Student: A methionine sits exposed on a helix of our target, 30S ribosomal protein S6 from Mucoromycota. How does the minibinder meet it?

Target: MVFYELFCISRTRLVEANLKDLVKQTSLIVMNKGGVVRNLKPMGEKQLPYRIRKHQEYHVQGYQWLMQFDANPTVVNEINKKLKIDPRVLRHAVIRLGSKLEDVVVSAEKTGTRV

Starting binder: SYERDMRMILLAAFQAAVEFLEKKFGRKPSKKEVRAYVRYFEQGEQLRKYAKEFEEILEAYFKFNGQ

Predicted structure:
Amino acid sequence: MVFYELFCISRTRLVEANLKDLVKQTSLIVMNKGGVVRNLKPMGEKQLPYRIRKHQEYHVQGYQWLMQFDANPTVVNEINKKLKIDPRVLRHAVIRLGSKLEDVVVSAEKTGTRV
Amino acid sequence: SYERDMRMILLAAFQAAVEFLEKKFGRKPSKKEVRAYVRYFEQGEQLRKYAKEFEEILEAYFKFNGQ
């Protein structure tokens, strides 16, 4: 199990049901492969640092949300594959936060000893 | 609108948990099984802040689908 964070930028003006489905399907990828979703955070609609052109349209804003999860590396590949082709997703990134017992202990100590 | 967005995201994760447990068990999970699983994956701030919303969503789901 490795601890990851997904950062996702979705198109603005999605129908709520579509955004909910995107979050649900992403969560299921983690759960179905024996991972654990630890945290979900809505970041809201935000301006992008640069304009993104997609399908002859410029996007200057996106709806941002985060998911923190534990999974093996194969789950990350599946998430990346799904989100790359999803028309609701403008950008995404998965970063590794920890992968060893030492990394987990250091993270816990950092949380407990720093303000 | 943050509160609305949080409720929407939590509902999505809740529905994912129910679908996962149903597949894992080969039967519909009970309310207690879903609650136990959701508590386990949501250890942090969100579950404590939105515990009432989780319980309301849980009750509504099983009332509508569990009949």

Tutor: That is target M31, covered by binder A16 and F20 from helix 1 and Y37 and F41 from helix 2. All structures and binding effects here are computed, not measured. Each mutant is built on the best design so far, the template, and compared with it.

Student: Binder A12, in helix 1, lies against target K20, V23 and K24. Should A12→Q bind worse than the template?

Tutor: Yes, it is predicted to bind worse. No reliable pose emerges, and glutamine may be too large for the space.

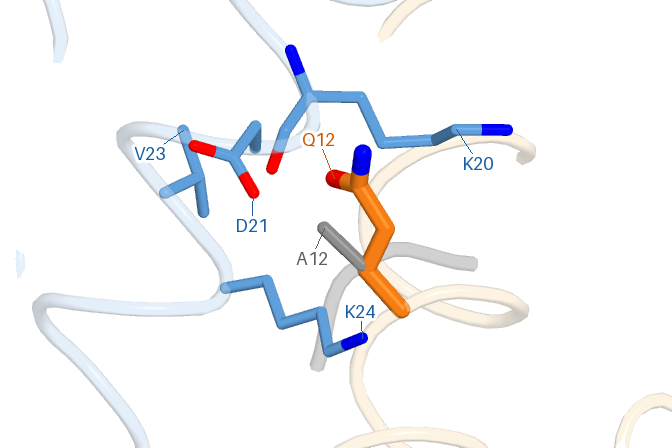
A12→Q, with the old side chain gray, the new one orange, and target K20, V23 and K24 blue. Each close-up shows one of several predicted models, with close polar atoms joined by dashes; the text follows the consensus of the predictions, so the two can differ.

Student: Binder F20 rests on target M31 and N32. What happens with F20→I?

Tutor: Predicted binding decreases. The binder's placement is uncertain, but isoleucine may cover the methionine less well than a ring does.

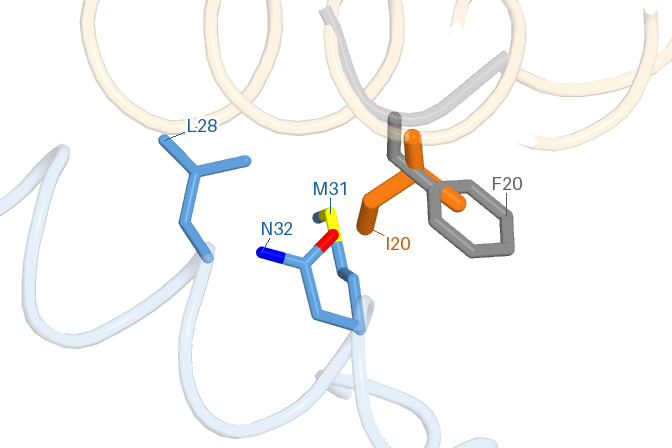
F20→I beside target L28, M31 and N32.

Student: Binder D5, early in helix 1, touches target P42 and hydrogen-bonds to target Y63. Does D5→N loosen the hold?

Tutor: Yes, the modelled hold is reduced, with no dependable pose. Neutral asparagine is probably a poorer partner for the tyrosine hydroxyl.

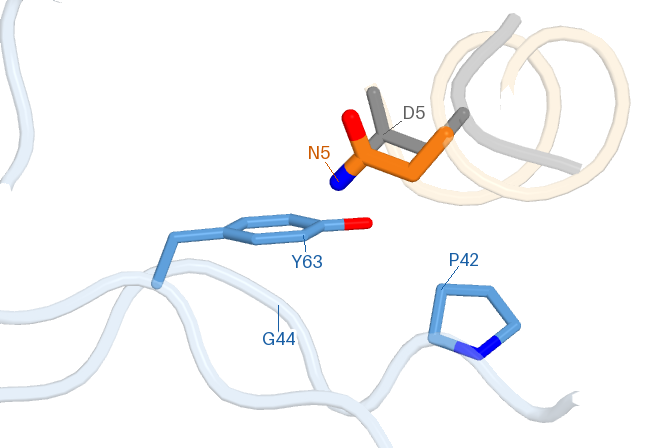
D5→N near target P42 and Y63.

Student: Back at binder A12, beside target K20, V23 and K24, is A12→E going to bind worse?

Tutor: Yes, worse by prediction, and without a settled pose. Both glutamine and glutamate lose, which suggests that size outweighs any attraction to the lysines.

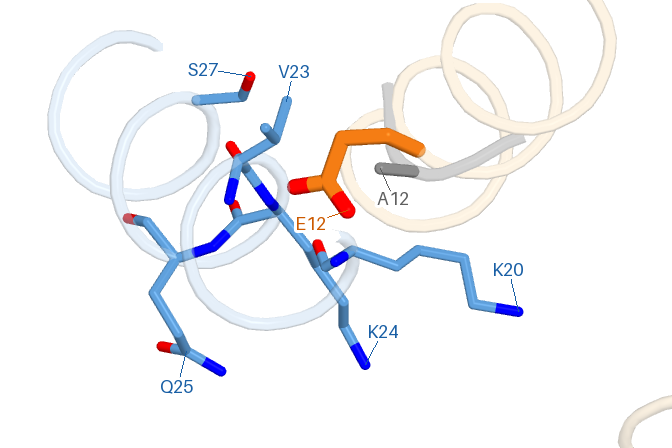
A12→E among target K20, V23 and K24.

Student: Binder I9, in helix 1, contacts target V23, L40 and P42. How would you describe the impact of I9→L?

Tutor: Strongly positive, the predictions say, so this becomes the template. Leucine keeps those contacts and adds target K41. Binder M6 reaches target L40, though binder Q46 loses its hydrogen bond to target N39. Branching farther from the backbone probably fits this hydrophobic patch better.

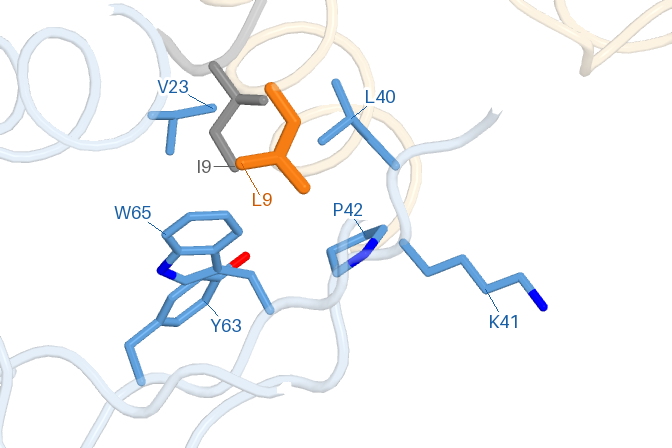
I9→L against target V23, L40, K41 and P42.

Student: Binder L9 now fills that patch, and Y40 in helix 2 touches target V36. Should L9→F + Y40→K bind worse?

Tutor: No, it is expected to bind better, and both swaps are kept. F9 also reaches target Y63 and W65, K40 makes no lasting contact here, and binder Q15 gains a hydrogen bond to target K20. Aromatic packing is a plausible cause, but neither swap is tested alone.

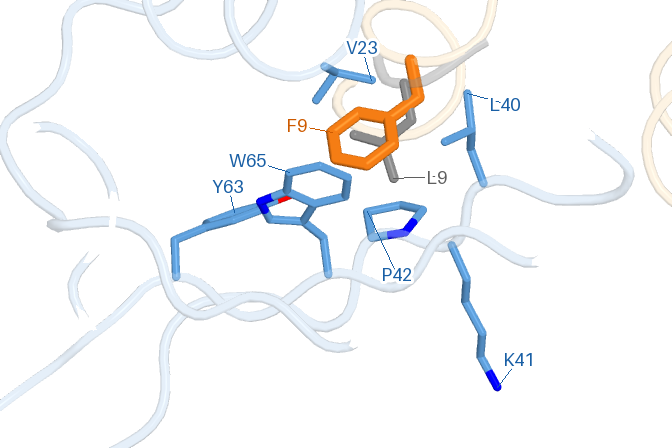
L9→F with target V23, L40, Y63 and W65.

Student: In helix 1, binder M8 lies on target E16, L19 and K20, while binder E19 touches target L28 and forms a salt bridge with target K24. What happens with M8→L + E19→Y?

Tutor: Computed binding falls sharply, leaving no trustworthy pose. Losing the charge pair, methionine's flexible reach, or both could be responsible.

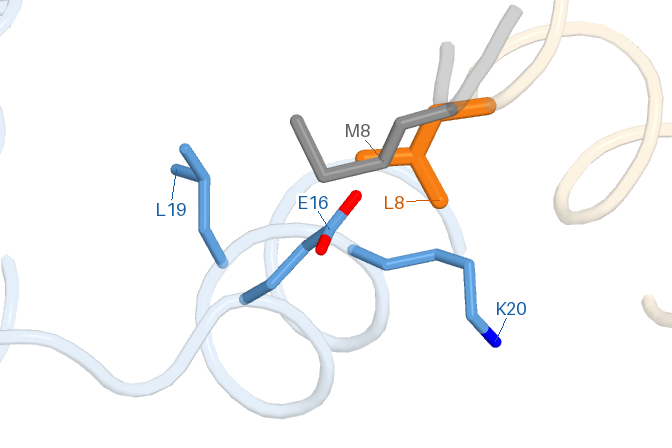
M8→L beside target E16, L19 and K20.

Student: Binder A17, in helix 1, touches target M31. Does A17→E weaken the hold?

Tutor: Yes, the predicted hold is greatly reduced. The binder adopts a different pose, with E17 forming a salt bridge to target R91. A larger, charged group probably cannot settle against the methionine.

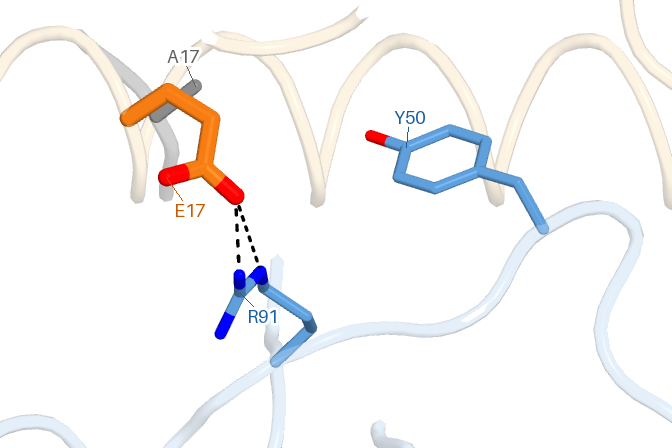
A17→E with target Y50 and R91.

Student: Binder Q15, in helix 1, hydrogen-bonds to target K20 and touches K24. Binder Q46, in a loop, packs and hydrogen-bonds with target N39 and L40. Will Q15→L + Q46→G bind worse?

Tutor: No, better in the model, and both join the template. L15 rests on target K24, G46 only grazes target R38 and N39, and binder A16 gains target S27. Leucine may suit the lysine's hydrocarbon stem, or glycine may relax the loop, but the contacts don't clearly explain the gain.

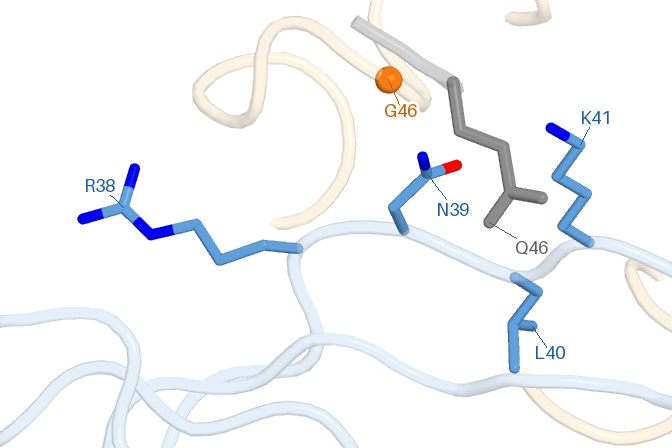
Q46→G near target R38, N39 and L40.

Student: Binder F20 covers target M31 and N32, whereas Q43 in helix 2 has no stable contact. What is the impact of F20→K + Q43→D?

Tutor: Negative, by prediction. K20 keeps only target M31. Binder A17 and Y37 lose that methionine and binder F41 loses target V37, although binder L47 gains a backbone hydrogen bond to target R38. Lysine may disturb the hydrophobic cluster, though the aspartate could contribute.

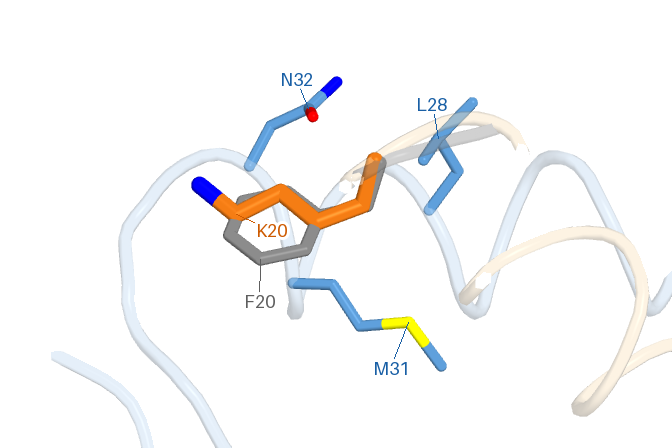
F20→K beside target L28, M31 and N32.

Student: Binder A16 nestles among target K24, S27, L28 and M31, and G44 in the binder's loop brushes target R38. Should A16→I + G44→P bind worse?

Tutor: Yes, it is predicted to be far worse, with no convincing pose. Isoleucine may crowd the target helix, and proline may distort the loop.

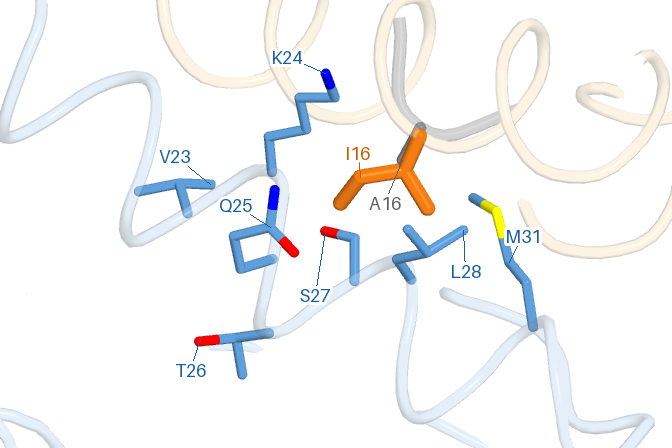
A16→I among target K24, S27, L28 and M31.

Student: Binder R4, in helix 1, forms a salt bridge with target E16. What happens with R4→K?

Tutor: Predicted binding stays about level, so the template keeps R4. Lysine hardly reaches target E16, suggesting that this bridge adds little.

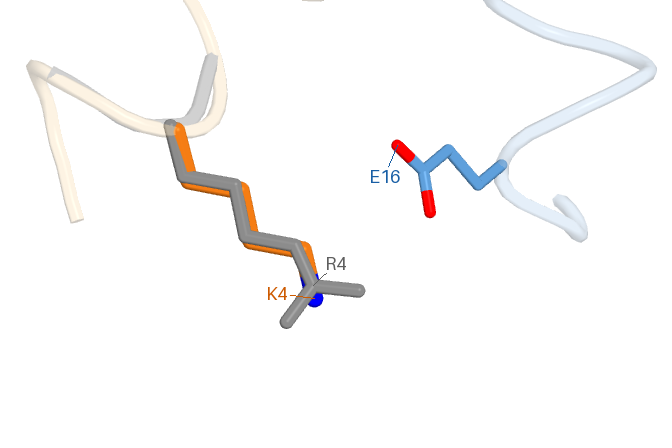
R4→K near target E16.

Student: Binder F9 contacts target V23, L40, P42, Y63 and W65, and nearby binder L11 touches target K20. Does F9→I + L11→P reduce the hold?

Tutor: Yes, the computed hold is much weaker. I9 retains only target L40 and P42, P11 scarcely meets target K20, and binder R4, M6 and F41 lose contacts too. An underfilled patch and a proline within the helix could both hurt.

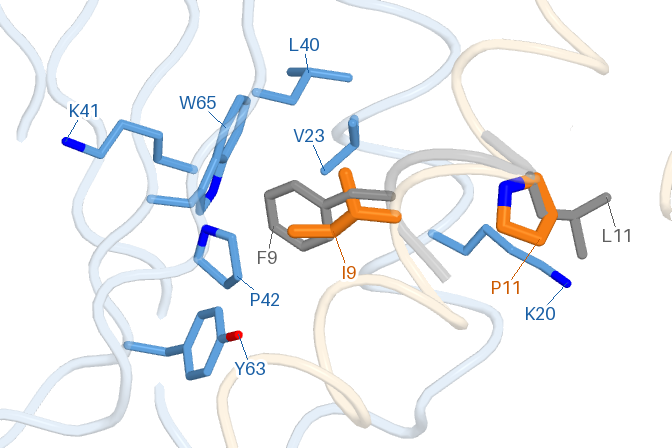
F9→I + L11→P with target K20, L40, P42, Y63 and W65.

Student: Binder F20 sits on target M31 and N32, and L47 in the binder's loop lies along target V37, R38 and N39. Will F20→I + L47→E bind worse?

Tutor: Yes, far worse in the model. I20 touches target L28, M31 and N32, but E47 has no stable contact. Binder A17 and Y37 leave target M31, and binder A16 leaves target K24. F20→I already lost on its own, and charging the loop's hydrophobic contact probably adds to the cost.

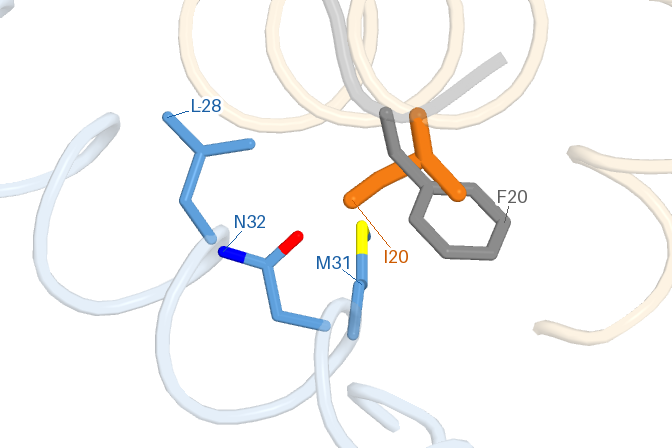
F20→I against target L28, M31 and N32.

Student: Binder F41 touches target M31 and V37. How would you describe F41→M?

Tutor: Positive for predicted binding, so it enters the template. M41 keeps only target V37, while binder Y37 gains a hydrogen bond to the backbone of target G35. The flexible side chain may let helix 2 seat better.

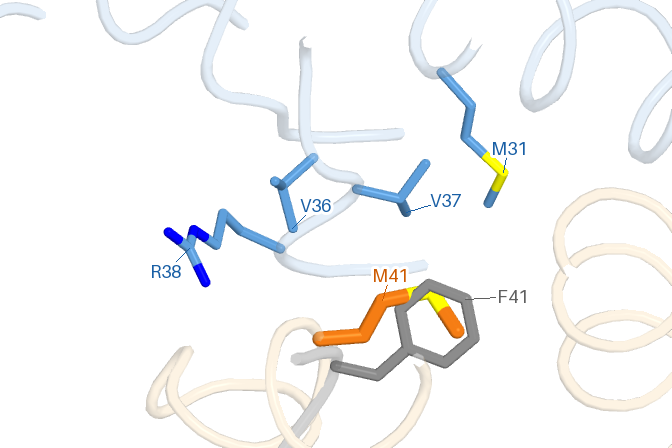
F41→M beside target M31 and V37.

Student: Binder L15 rests on target K24, and binder G46 skims target R38 and N39. What happens with L15→F + G46→N?

Tutor: Binding is expected to decrease. F15 still meets target K24 and N46 touches target N39, but binder F9 loses target L19 and binder L11 loses target K20. Added bulk at either site may shift helix 1.

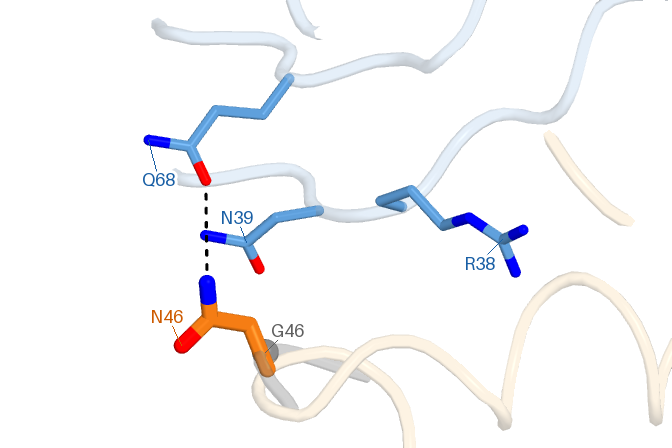
G46→N near target R38 and N39.

Student: Binder A16 faces target K24, S27, L28 and M31, and binder A17 shares that methionine. Does A16→T + A17→V loosen the hold?

Tutor: Yes, the predicted hold drops steeply. Both still touch target M31, but binder T16, A12 and L15 all lose target K24, even as binder E19 packs against it. The branched side chains probably wedge the helices apart.

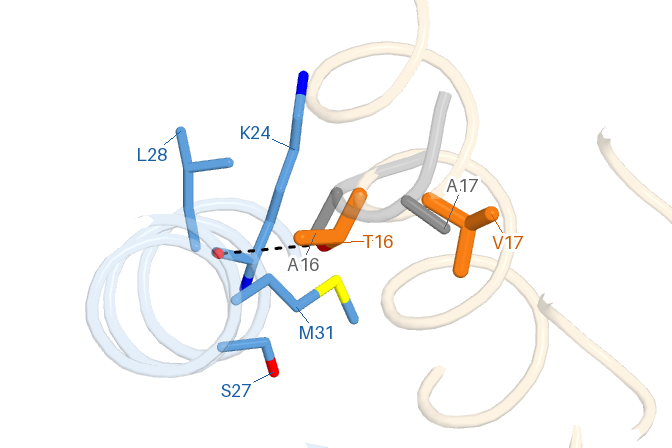
A16→T + A17→V against target K24, S27, L28 and M31.

Student: Binder A12 adjoins target K20, V23 and K24, while binder G46 lightly meets target R38 and N39. Is A12→D + G46→S going to bind worse?

Tutor: Yes, far worse by prediction, with no reliable pose. That fits the other enlargements of A12, though serine's share is unknown.

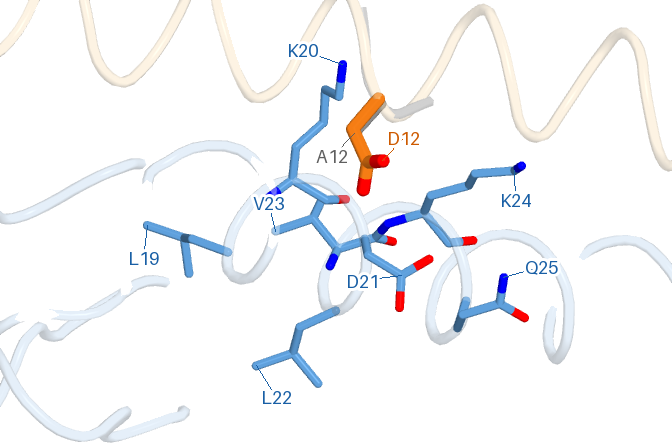
A12→D among target K20, V23 and K24.

Student: Which design ranks highest overall?

Tutor: The one carrying I9→F + Q15→L + Y40→K + F41→M + Q46→G. It is predicted to bind far better than the start, with a confidently modelled interface.

Its sequence: SYERDMRMFLLAAFLAAVEFLEKKFGRKPSKKEVRAYVRKMEQGEGLRKYAKEFEEILEAYFKFNGQ

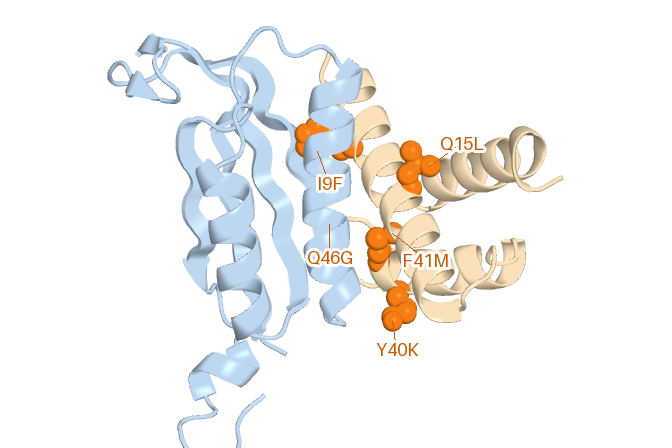
The final complex, with the target pale blue, the binder pale orange and the side chains that differ from the start as orange spheres.

Student: So what does this target want from a binder?

Tutor: The predictions favor a large hydrophobic side chain at binder position 9, facing target V23, L40, P42, Y63 and W65. Leucine beats isoleucine there, and the best design has phenylalanine. They favor alanine at binder positions 12, 16 and 17, close against the target helix, with F20 over target M31 and D5 paired with target Y63.

Along the target's strand, they favor binder M41 on target V37 and probably a hydrophobic residue at binder position 47. Binder M8, L15, E19, K40 and G46 look worth keeping, though their evidence comes only from paired swaps, while position 4 tolerates lysine. The predictions argue against enlarging those alanines, placing charge beside target M31 and, less certainly, putting proline in helix 1 or the loop.